The surface this antibody Fv covers is a patch of helices and neighbouring loops, where arginines stand among hydrophobic side chains. It belongs to a DUF7882 domain-containing protein from Rathayibacter.

Target sequence: MGALIFGAWRRRIEFDDRTLSHVRTAVGMRISRGVPFRLTWRTLHEAEYRSHAILVQPAALLEYRFDDSRLVVLNRLWLHELLRPGLGRDMVVTDEPRGIRRSDGTDPPASSQAP

Starting Fv: VH: EVQLVESGGGLVQPGGSLRLSCAASGFTFSDYAMNWVRQAPGKGLEWVGEILVKSNGSTTHYAESVKGRFTISRDDSKNSLYLQMNSLKTEDTAVYYCARLPNYYSDDGDPDDDIEPWGQGTTVTVSS VL: DIVMTQTPLSLSVTPGQPASISCKSSQSFVPTRGYTFINWVLQKPGQSPQRLIYEASNRDSGVPDRFSGSGSGTDFTLKISRVEAEDVGVYYCMQSLGNYTFGQGTKLEIK

A model of the two together, with the target as the first chain:
């Protein structure tokens, strides 16, 4: 489990490393443009989902801590979903979307695998 | 006018090193991921690698064929992209282009996000 | 990596006649919310590459409407309804879902 460390109180927000890599990429693109946005994600707590949100300002204190520093192949469909204009200034962390389907009903090849 | 201009190509022996530069103008260079693409003589296009923006830590990704030998860097204060090539092989002989390839940027409707410019290329020849 | 395979690799066309170029991917692309990560690039003789088609079917600014892109899944096609002399060059398909990969190129010549 990796984490996004946010703000002066160093709030720890847990993501698996693959999700964290895509969140870092999308967040970095919004910050480079000087665009404040709301980051929204869900956690599972005692069989119920809880929604969370933080407001990310361009000057926000952010640190990314990966559990495994292995390189990932970016899924640009996932980046598109995170940066989608139809959400306004929201960035909603979802499960990884499928860009590739099974060629004959099997799972997609390694180039688009989720961790 | 959006422009990318590569330089630094030349003749080099196998095992040698060479550093390519790409000067950008006409857009806010620091807002965009940048790419290197090469084309061997009489062959097709091959992606070499990318470098992301500074707010994403300027993370780099490379094609397997160059990983460990090539390093991409950027200097946003000079609007410049670089490719350091080490341990050069004859199969690295190519024209090298810098380019903006399809990527994700803010969806605020910035028209510069829709521009995917390529430079004119610089030639690297690796031979004894 | 996703392999892109173009056919034909060379095409000789009489001016005014149609041309068709096929691009097959090694993996089937899922069209999610209308996004397709297939692009076409043209390299005219002595020039650097330039974008022709993005998201499988959208023409770049200034591209004539005689060019059209289509396809889904593993099969994508670039068509030129009436080839003109200025259309000569090498056409590449490219996938942009993950790391970028190009087809081998299709050289278009005038008979």
């Amino acid at each position: 489990m990796g984490a996004l460390i946010f703000g002066a109180w160093r709030r720890r927000i847990e993501f698996d490393d693959r999700t964290l890599s895509h969140v870092r990429t999308a967040v970095g693109m919004r910050i480079s443009r000087g665009v404040p946005f709301r980051l929204t994600w869900r956690t599972l707590h005692e069989a119920e989902y809880r929604s969370h949100a933080i407001l990310v300002q361009p000057a926000a204190l952010l640190e990314y801590r990966f559990d495994d520093s292995r390189l990932v192949v970016l899924n640009r469909l996932w980046l598109h979903e995170l940066l989608r204009p139809g959400l306004g200034r929201d960035m909603v962390v979802t499960d990884e979307p499928r860009g590739i389907r099974r060629s004959d009903g099997t799972d997609p090849p390694a180039s688009s695998q989720a961790p | 006018e959006v422009q990318l201009v590569e330089s630094g190509g030349g003749l080099v022996q196998p095992g040698g090193s060479l550093r390519l530069s790409c000067a950008a103008s006409g857009f806010t260079f620091s807002d965009y991921a940048m790419n290197w693409v090469r084309q061997a003589p009489g062959k097709g296009l091959e992606w070499v690698g990318e470098i992301l923006v500074k707010s994403n830590g300027s993370t780099t990704h490379y094609a397997e064929s160059v990983k460990g030998r090539f390093t991409i860097s950027r200097d946003d204060s000079k609007n410049s992209l670089y490719l350091q090539m080490n341990s050069l092989k004859t199969e690295d002989t190519a024209v090298y282009y810098c380019a903006r390839l399809p990527n994700y940027y803010s969806d605020d409707g910035d028209p510069d996000d829709d521009i995917e410019p390529w430079g004119q290329g610089t030639t690297v020849t690796v031979s004894s | 990596d996703i392999v892109m395979t173009q056919t034909p690799l060379s095409l000789s066309v009489t001016p005014g006649q149609p041309a068709s170029i096929s691009c097959k991917s090694s993996q089937s692309f899922v069209p999610t919310r209308g996004y397709t990560f297939i692009n076409w690039v043209l390299q005219k003789p002595g020039q650097s590459p330039q974008r022709l088609i993005y998201e499988a079917s959208n023409r770049d600014s200034g591209v004539p409407d005689r060019f059209s892109g289509s396809g889904s899944g593993t099969d994508f096609t670039l068509k030129i309804s009436r080839v003109e002399a200025e259309d000569v060059g090498v056409y590449y398909c490219m996938q942009s879902l993950g790391n970028y990969t190009f087809g081998q190129g299709t050289k278009l010549e005038i008979k």

Every structure and binding effect described here is computed, not measured. HC and LC mark the binder's heavy and light chains, each numbered sequentially. Each design is built on, and compared with, the best so far, called the reference.

## HC D107Y

What does HC D107Y do in CDR-H3? It comes out far behind in the prediction. The aspartate rests against target P85, whereas the tyrosine design cannot be placed reliably. That contact alone does not explain so large a loss.

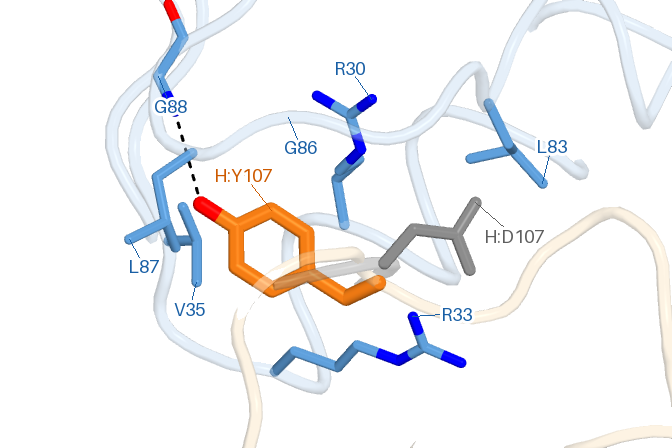
HC D107Y near target R30, R33 and L87, with the old side chain gray, the new one orange and target residues blue. Throughout, dashed lines are the polar contacts of just the one model drawn; a bond that most other predictions lack is treated as absent in the text.

## LC R33Q

How does LC R33Q, which removes a charge from CDR-L1, fare? Predicted binding is much weaker. The arginine forms a salt bridge with target E81, despite lying near positive target R84. With glutamine no dependable complex emerges, suggesting that the attraction outweighs the repulsion.

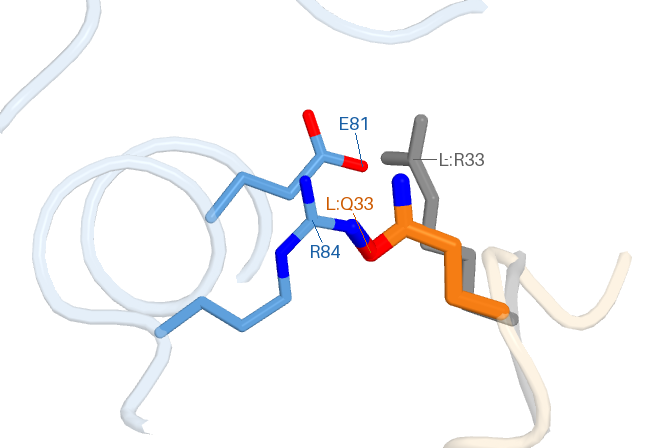
LC R33Q beside target E81 and R84.

## HC Y105I + LC R33P + LC L97F

What if three loops change, through HC Y105I + LC R33P + LC L97F? This design is far less likely to bind, by the model. In the reference, the tyrosine touches target R33, the arginine pairs with target E81, and the leucine meets target L77, G99 and I100. The new arrangement is uncertain, and no substitution can be blamed alone.

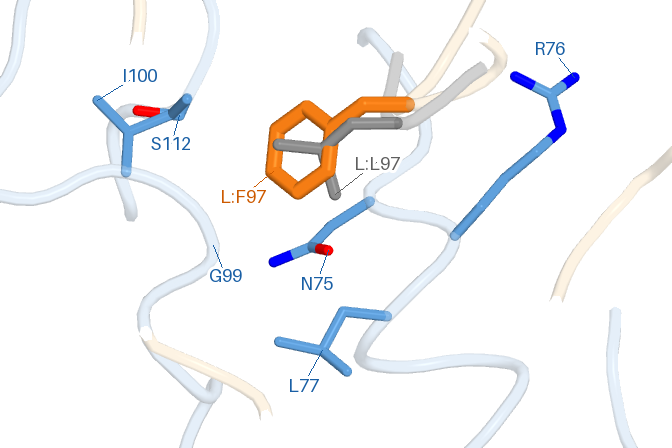
LC L97F, overlaid on the reference pose, near target R76, L77 and I100.

## HC Y104L

Does HC Y104L, exchanging a ring for a branched chain, help or hurt? The design is predicted to bind much more weakly. This CDR-H3 tyrosine spreads over target R76, L79 and H80. Leucine may cover that helical face poorly, though its own contacts are unresolved.

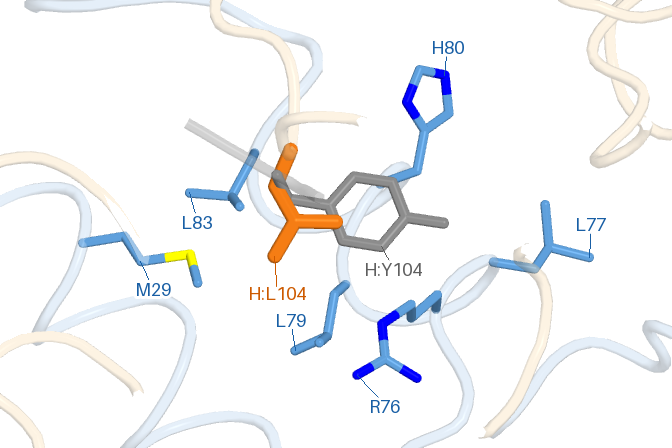
HC Y104L with target R76, L79 and H80.

## LC L97M

And LC L97M, which keeps a CDR-L3 position hydrophobic? It falls far behind in the prediction. Leucine lies against target L77, G99 and I100 while its backbone hydrogen-bonds to that of target R76. Methionine yields no trustworthy placement, so leucine's branched shape may matter.

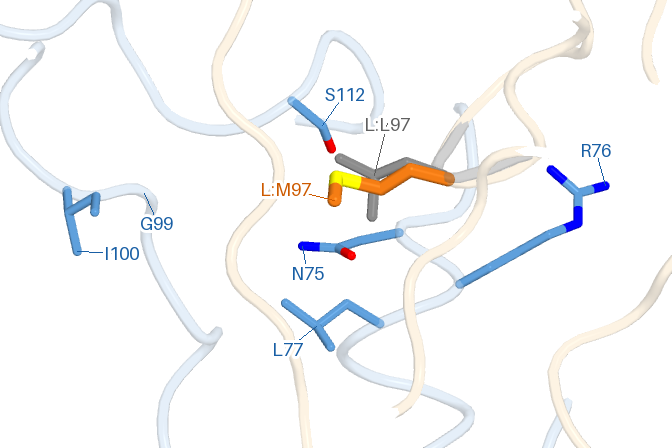
LC L97M among target R76, L77, G99 and I100.

## HC V53L

What does one more carbon in CDR-H2, from HC V53L, do? Predicted binding is stronger, and this becomes the reference. Valine only grazes target G28 and S32, while leucine reaches target M29, plausibly a better hydrophobic fit. Elsewhere, HC D31 gains a hydrogen bond to target S32, though some packing is lost, including that of LC L97 with target L77.

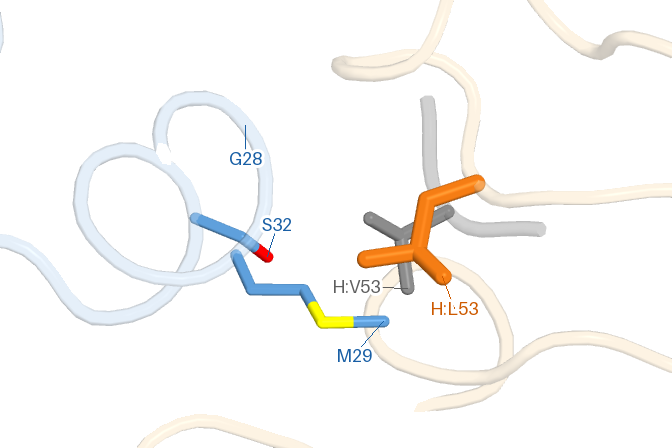
HC V53L beside target G28, M29 and S32.

## HC N56G + HC D113W + LC F37I

Where does HC N56G + HC D113W + LC F37I land? Far behind in the prediction, without a settled binding position. The asparagine hydrogen-bonds to the backbone of target R24 and T25, the aspartate pairs with target R33, and the phenylalanine covers target R76 and L77. Disturbing any of these could contribute.

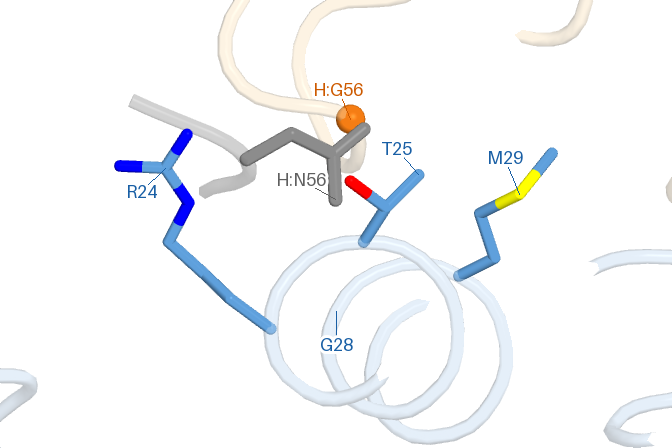
HC N56G near target R24 and T25.

## HC D112Y + HC E116I + LC R33P

What follows from HC D112Y + HC E116I + LC R33P? Binding is much less likely, by the model, and the geometry is unclear. Neither acidic residue contacts the target steadily, but proline cannot keep the salt bridge to target E81. That loss is a plausible cause, though not isolated here.

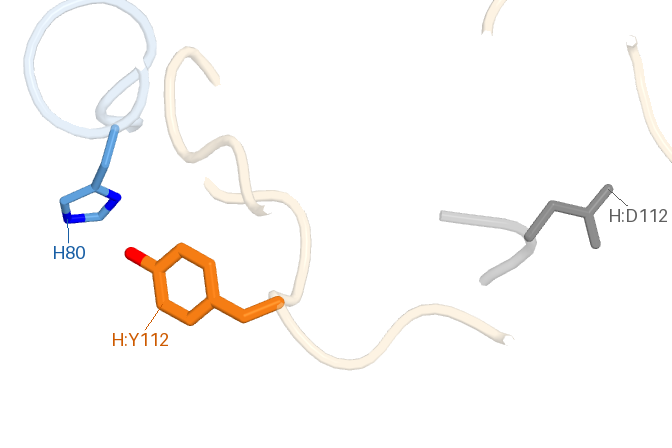
HC D112Y, overlaid on the reference pose, with target H80.

## HC A33W + HC D108F + LC Y35I

How about HC A33W + HC D108F + LC Y35I? It comes out ahead in the prediction, and all three carry forward. Where alanine has no steady contact, the CDR-H1 tryptophan reaches target T25, M29, L74 and L79. Phenylalanine trades a salt bridge with target R33 for packing against target R30, R33, L83 and L87. Isoleucine still touches target H80 but loses tyrosine's hydrogen bond. Added hydrophobic burial probably helps, although the credit cannot be divided.

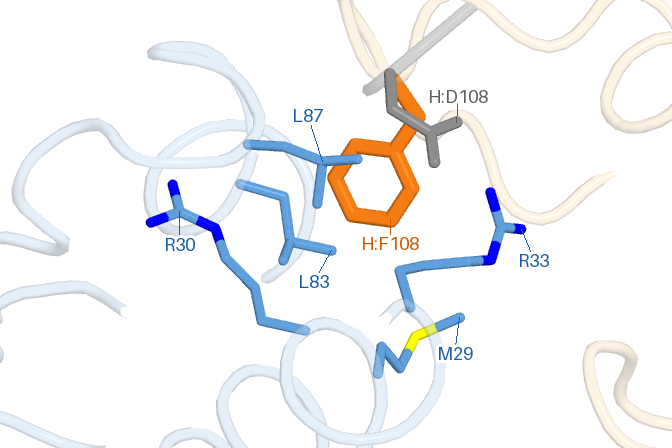
HC D108F among target R30, R33, L83 and L87.

## HC Y105I + LC R33L + LC S96D

Which way does HC Y105I + LC R33L + LC S96D go? Predicted binding is far weaker. HC residue 105 shifts from target M29 and L83 to target H80. The new leucine touches target L77 and E81 without a salt bridge, and LC residue 96 still only brushes target R76. Either lost interaction might account for the drop.

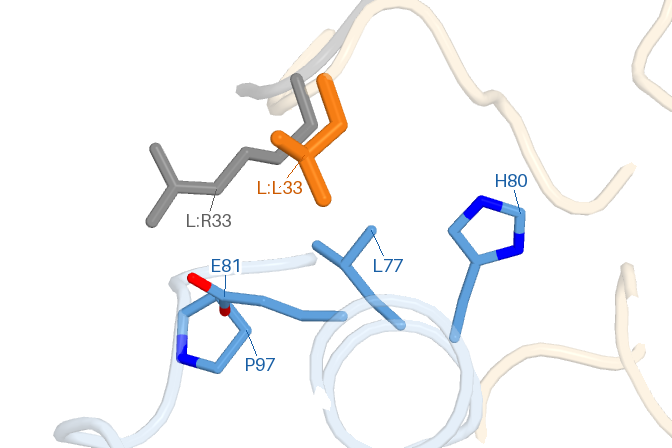
LC R33L near target L77, H80 and E81.

## HC S55L

What happens when HC S55L makes CDR-H2 more hydrophobic? The design is predicted to bind more weakly. Leucine keeps contact with target G28 and I31 and adds target S32, but loses serine's hydrogen bond to the target G28 backbone. That bond seems worth more than the extra packing.

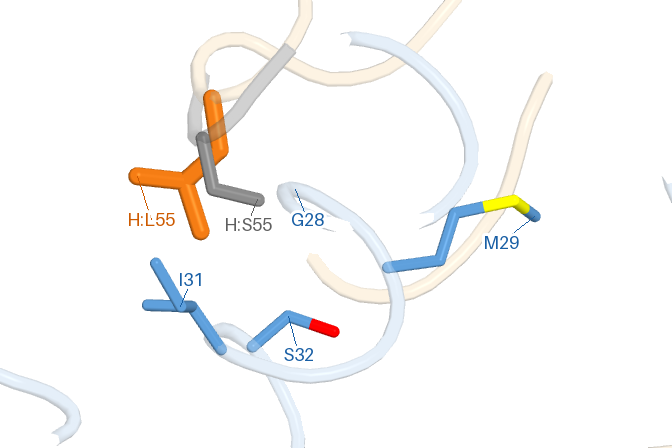
HC S55L beside target G28, I31 and S32.

## LC Y100L

How does the interface respond to LC Y100L in CDR-L3? By the model, binding becomes far less likely. Tyrosine both leans on target R76 and hydrogen-bonds to it. Leucine has neither ring nor hydroxyl, which may be why no convincing complex forms.

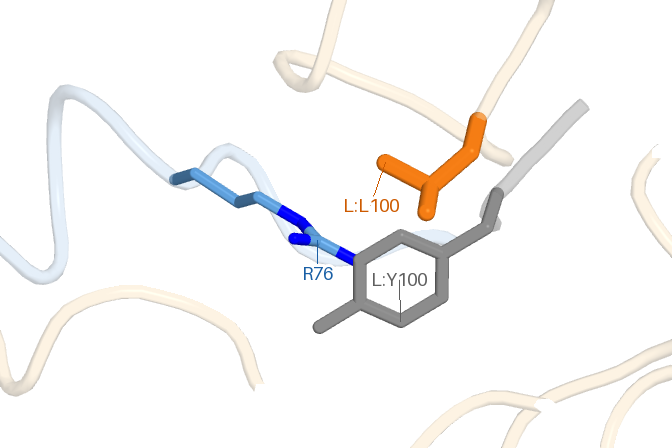
LC Y100L with target R76.

## HC L53F + HC D113Y + LC S96N

What would you expect of HC L53F + HC D113Y + LC S96N? It comes out behind in the prediction. Phenylalanine extends from target M29 to target T25 and G28, while nearby HC N56 exchanges its bonds to the target backbone for another to target T25. Tyrosine forfeits the salt bridge with target R33, and LC residue 96 still scarcely meets target R76. The polar losses may outweigh the wider packing.

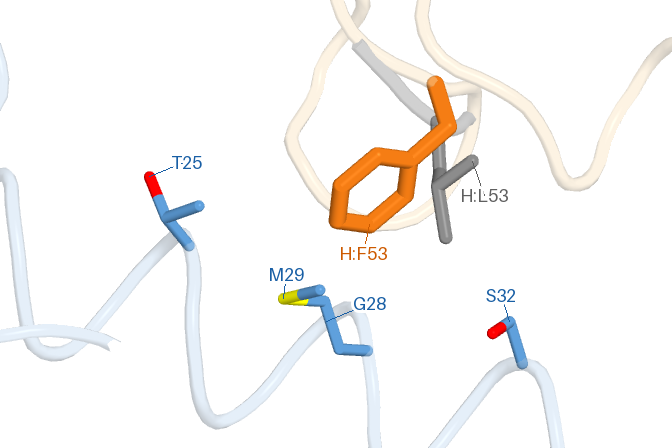
HC L53F against target T25, G28 and M29.

## LC N99Y

What does a ring in CDR-L3, through LC N99Y, change? Predicted binding is weaker. Both side chains touch target V73, but with tyrosine, HC W33 and HC H61 lose target L74, and HC N56 loses its bond to the target R24 backbone. The bulk may shift the fit elsewhere.

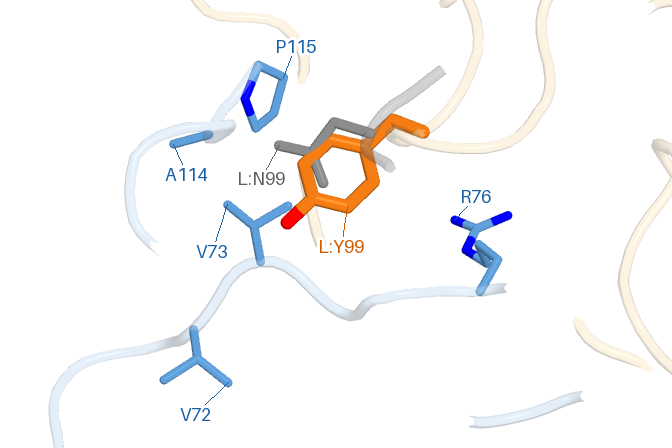
LC N99Y near target V72, V73 and R76.

## HC Y105T

And a smaller side chain in CDR-H3, with HC Y105T? This design is predicted to bind more tightly and becomes the reference. Threonine retains target M29 and L83 and adds target L79. HC Y104 gains packing with target R76 and LC S28 a hydrogen bond to target R101, while HC D31 and HC N56 lose contacts. A compact residue may seat better here; isoleucine appears only alongside other substitutions, so it offers no clean comparison.

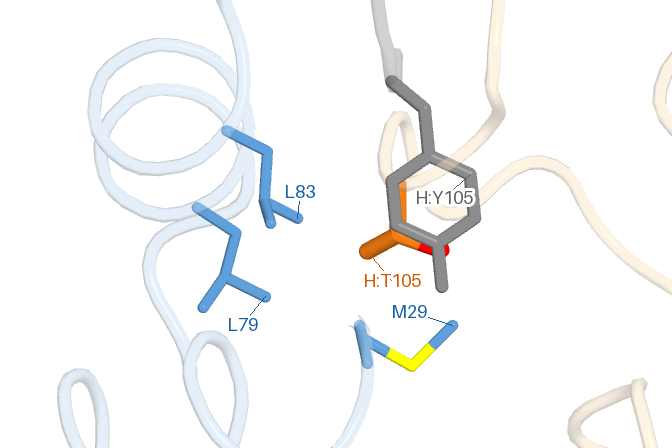
HC Y105T among target M29, L79 and L83.

## HC F108S + LC T32Y + LC R33F

What comes of HC F108S + LC T32Y + LC R33F? It trails far behind in the prediction, with no reliable structure. In this reference, HC F108 no longer has a steady contact, LC T32 touches target L77, and LC R33 pairs with target E81. Losing that pair is again a suspect, though not the only one.

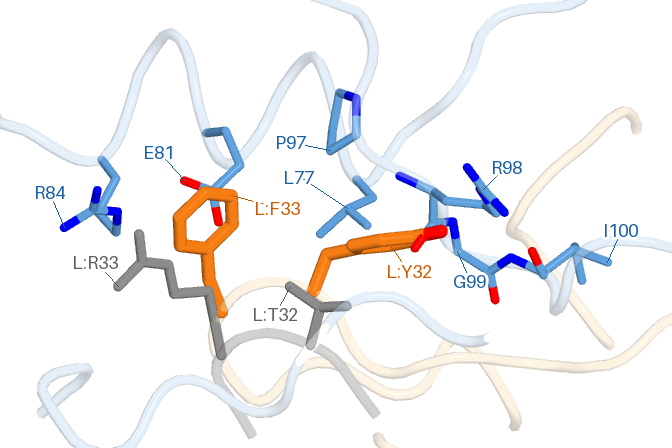
LC T32Y + LC R33F, overlaid on the reference pose, near target L77, E81 and R84.

## What the target asks of a binder

The best design carries HC A33W + HC V53L + HC Y105T + HC D108F + LC Y35I. It comes out far ahead of the start in the prediction, with a confidently modelled interface.

Its sequence: VH: EVQLVESGGGLVQPGGSLRLSCAASGFTFSDYWMNWVRQAPGKGLEWVGEILLKSNGSTTHYAESVKGRFTISRDDSKNSLYLQMNSLKTEDTAVYYCARLPNYTSDFGDPDDDIEPWGQGTTVTVSS VL: DIVMTQTPLSLSVTPGQPASISCKSSQSFVPTRGITFINWVLQKPGQSPQRLIYEASNRDSGVPDRFSGSGSGTDFTLKISRVEAEDVGVYYCMQSLGNYTFGQGTKLEIK

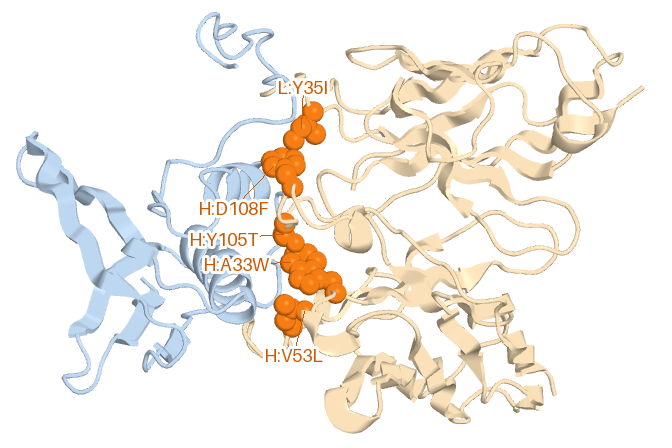
The whole complex, target pale blue and binder pale orange, with side chains that differ from the start as orange spheres.

Around target M29, L79 and L83, the predictions favor closely fitted packing: leucine at HC 53, compact threonine at HC 105 and, on evidence from a combined design, tryptophan at HC 33. Around target R76 and L77, they favor tyrosines at HC 104 and LC 100 and leucine at LC 97. HC E50 also pairs with target R76, and the CDR-L1 backbone bonds to target G99 and R101, though neither is tested directly.

The predictions also favor keeping polar partners: arginine at LC 33 for target E81, serine at HC 55 for the target G28 backbone and, less certainly, aspartate at HC 113 for target R33. They argue against trading these for hydrophobic bulk, and against tyrosine at HC 107 or LC 99.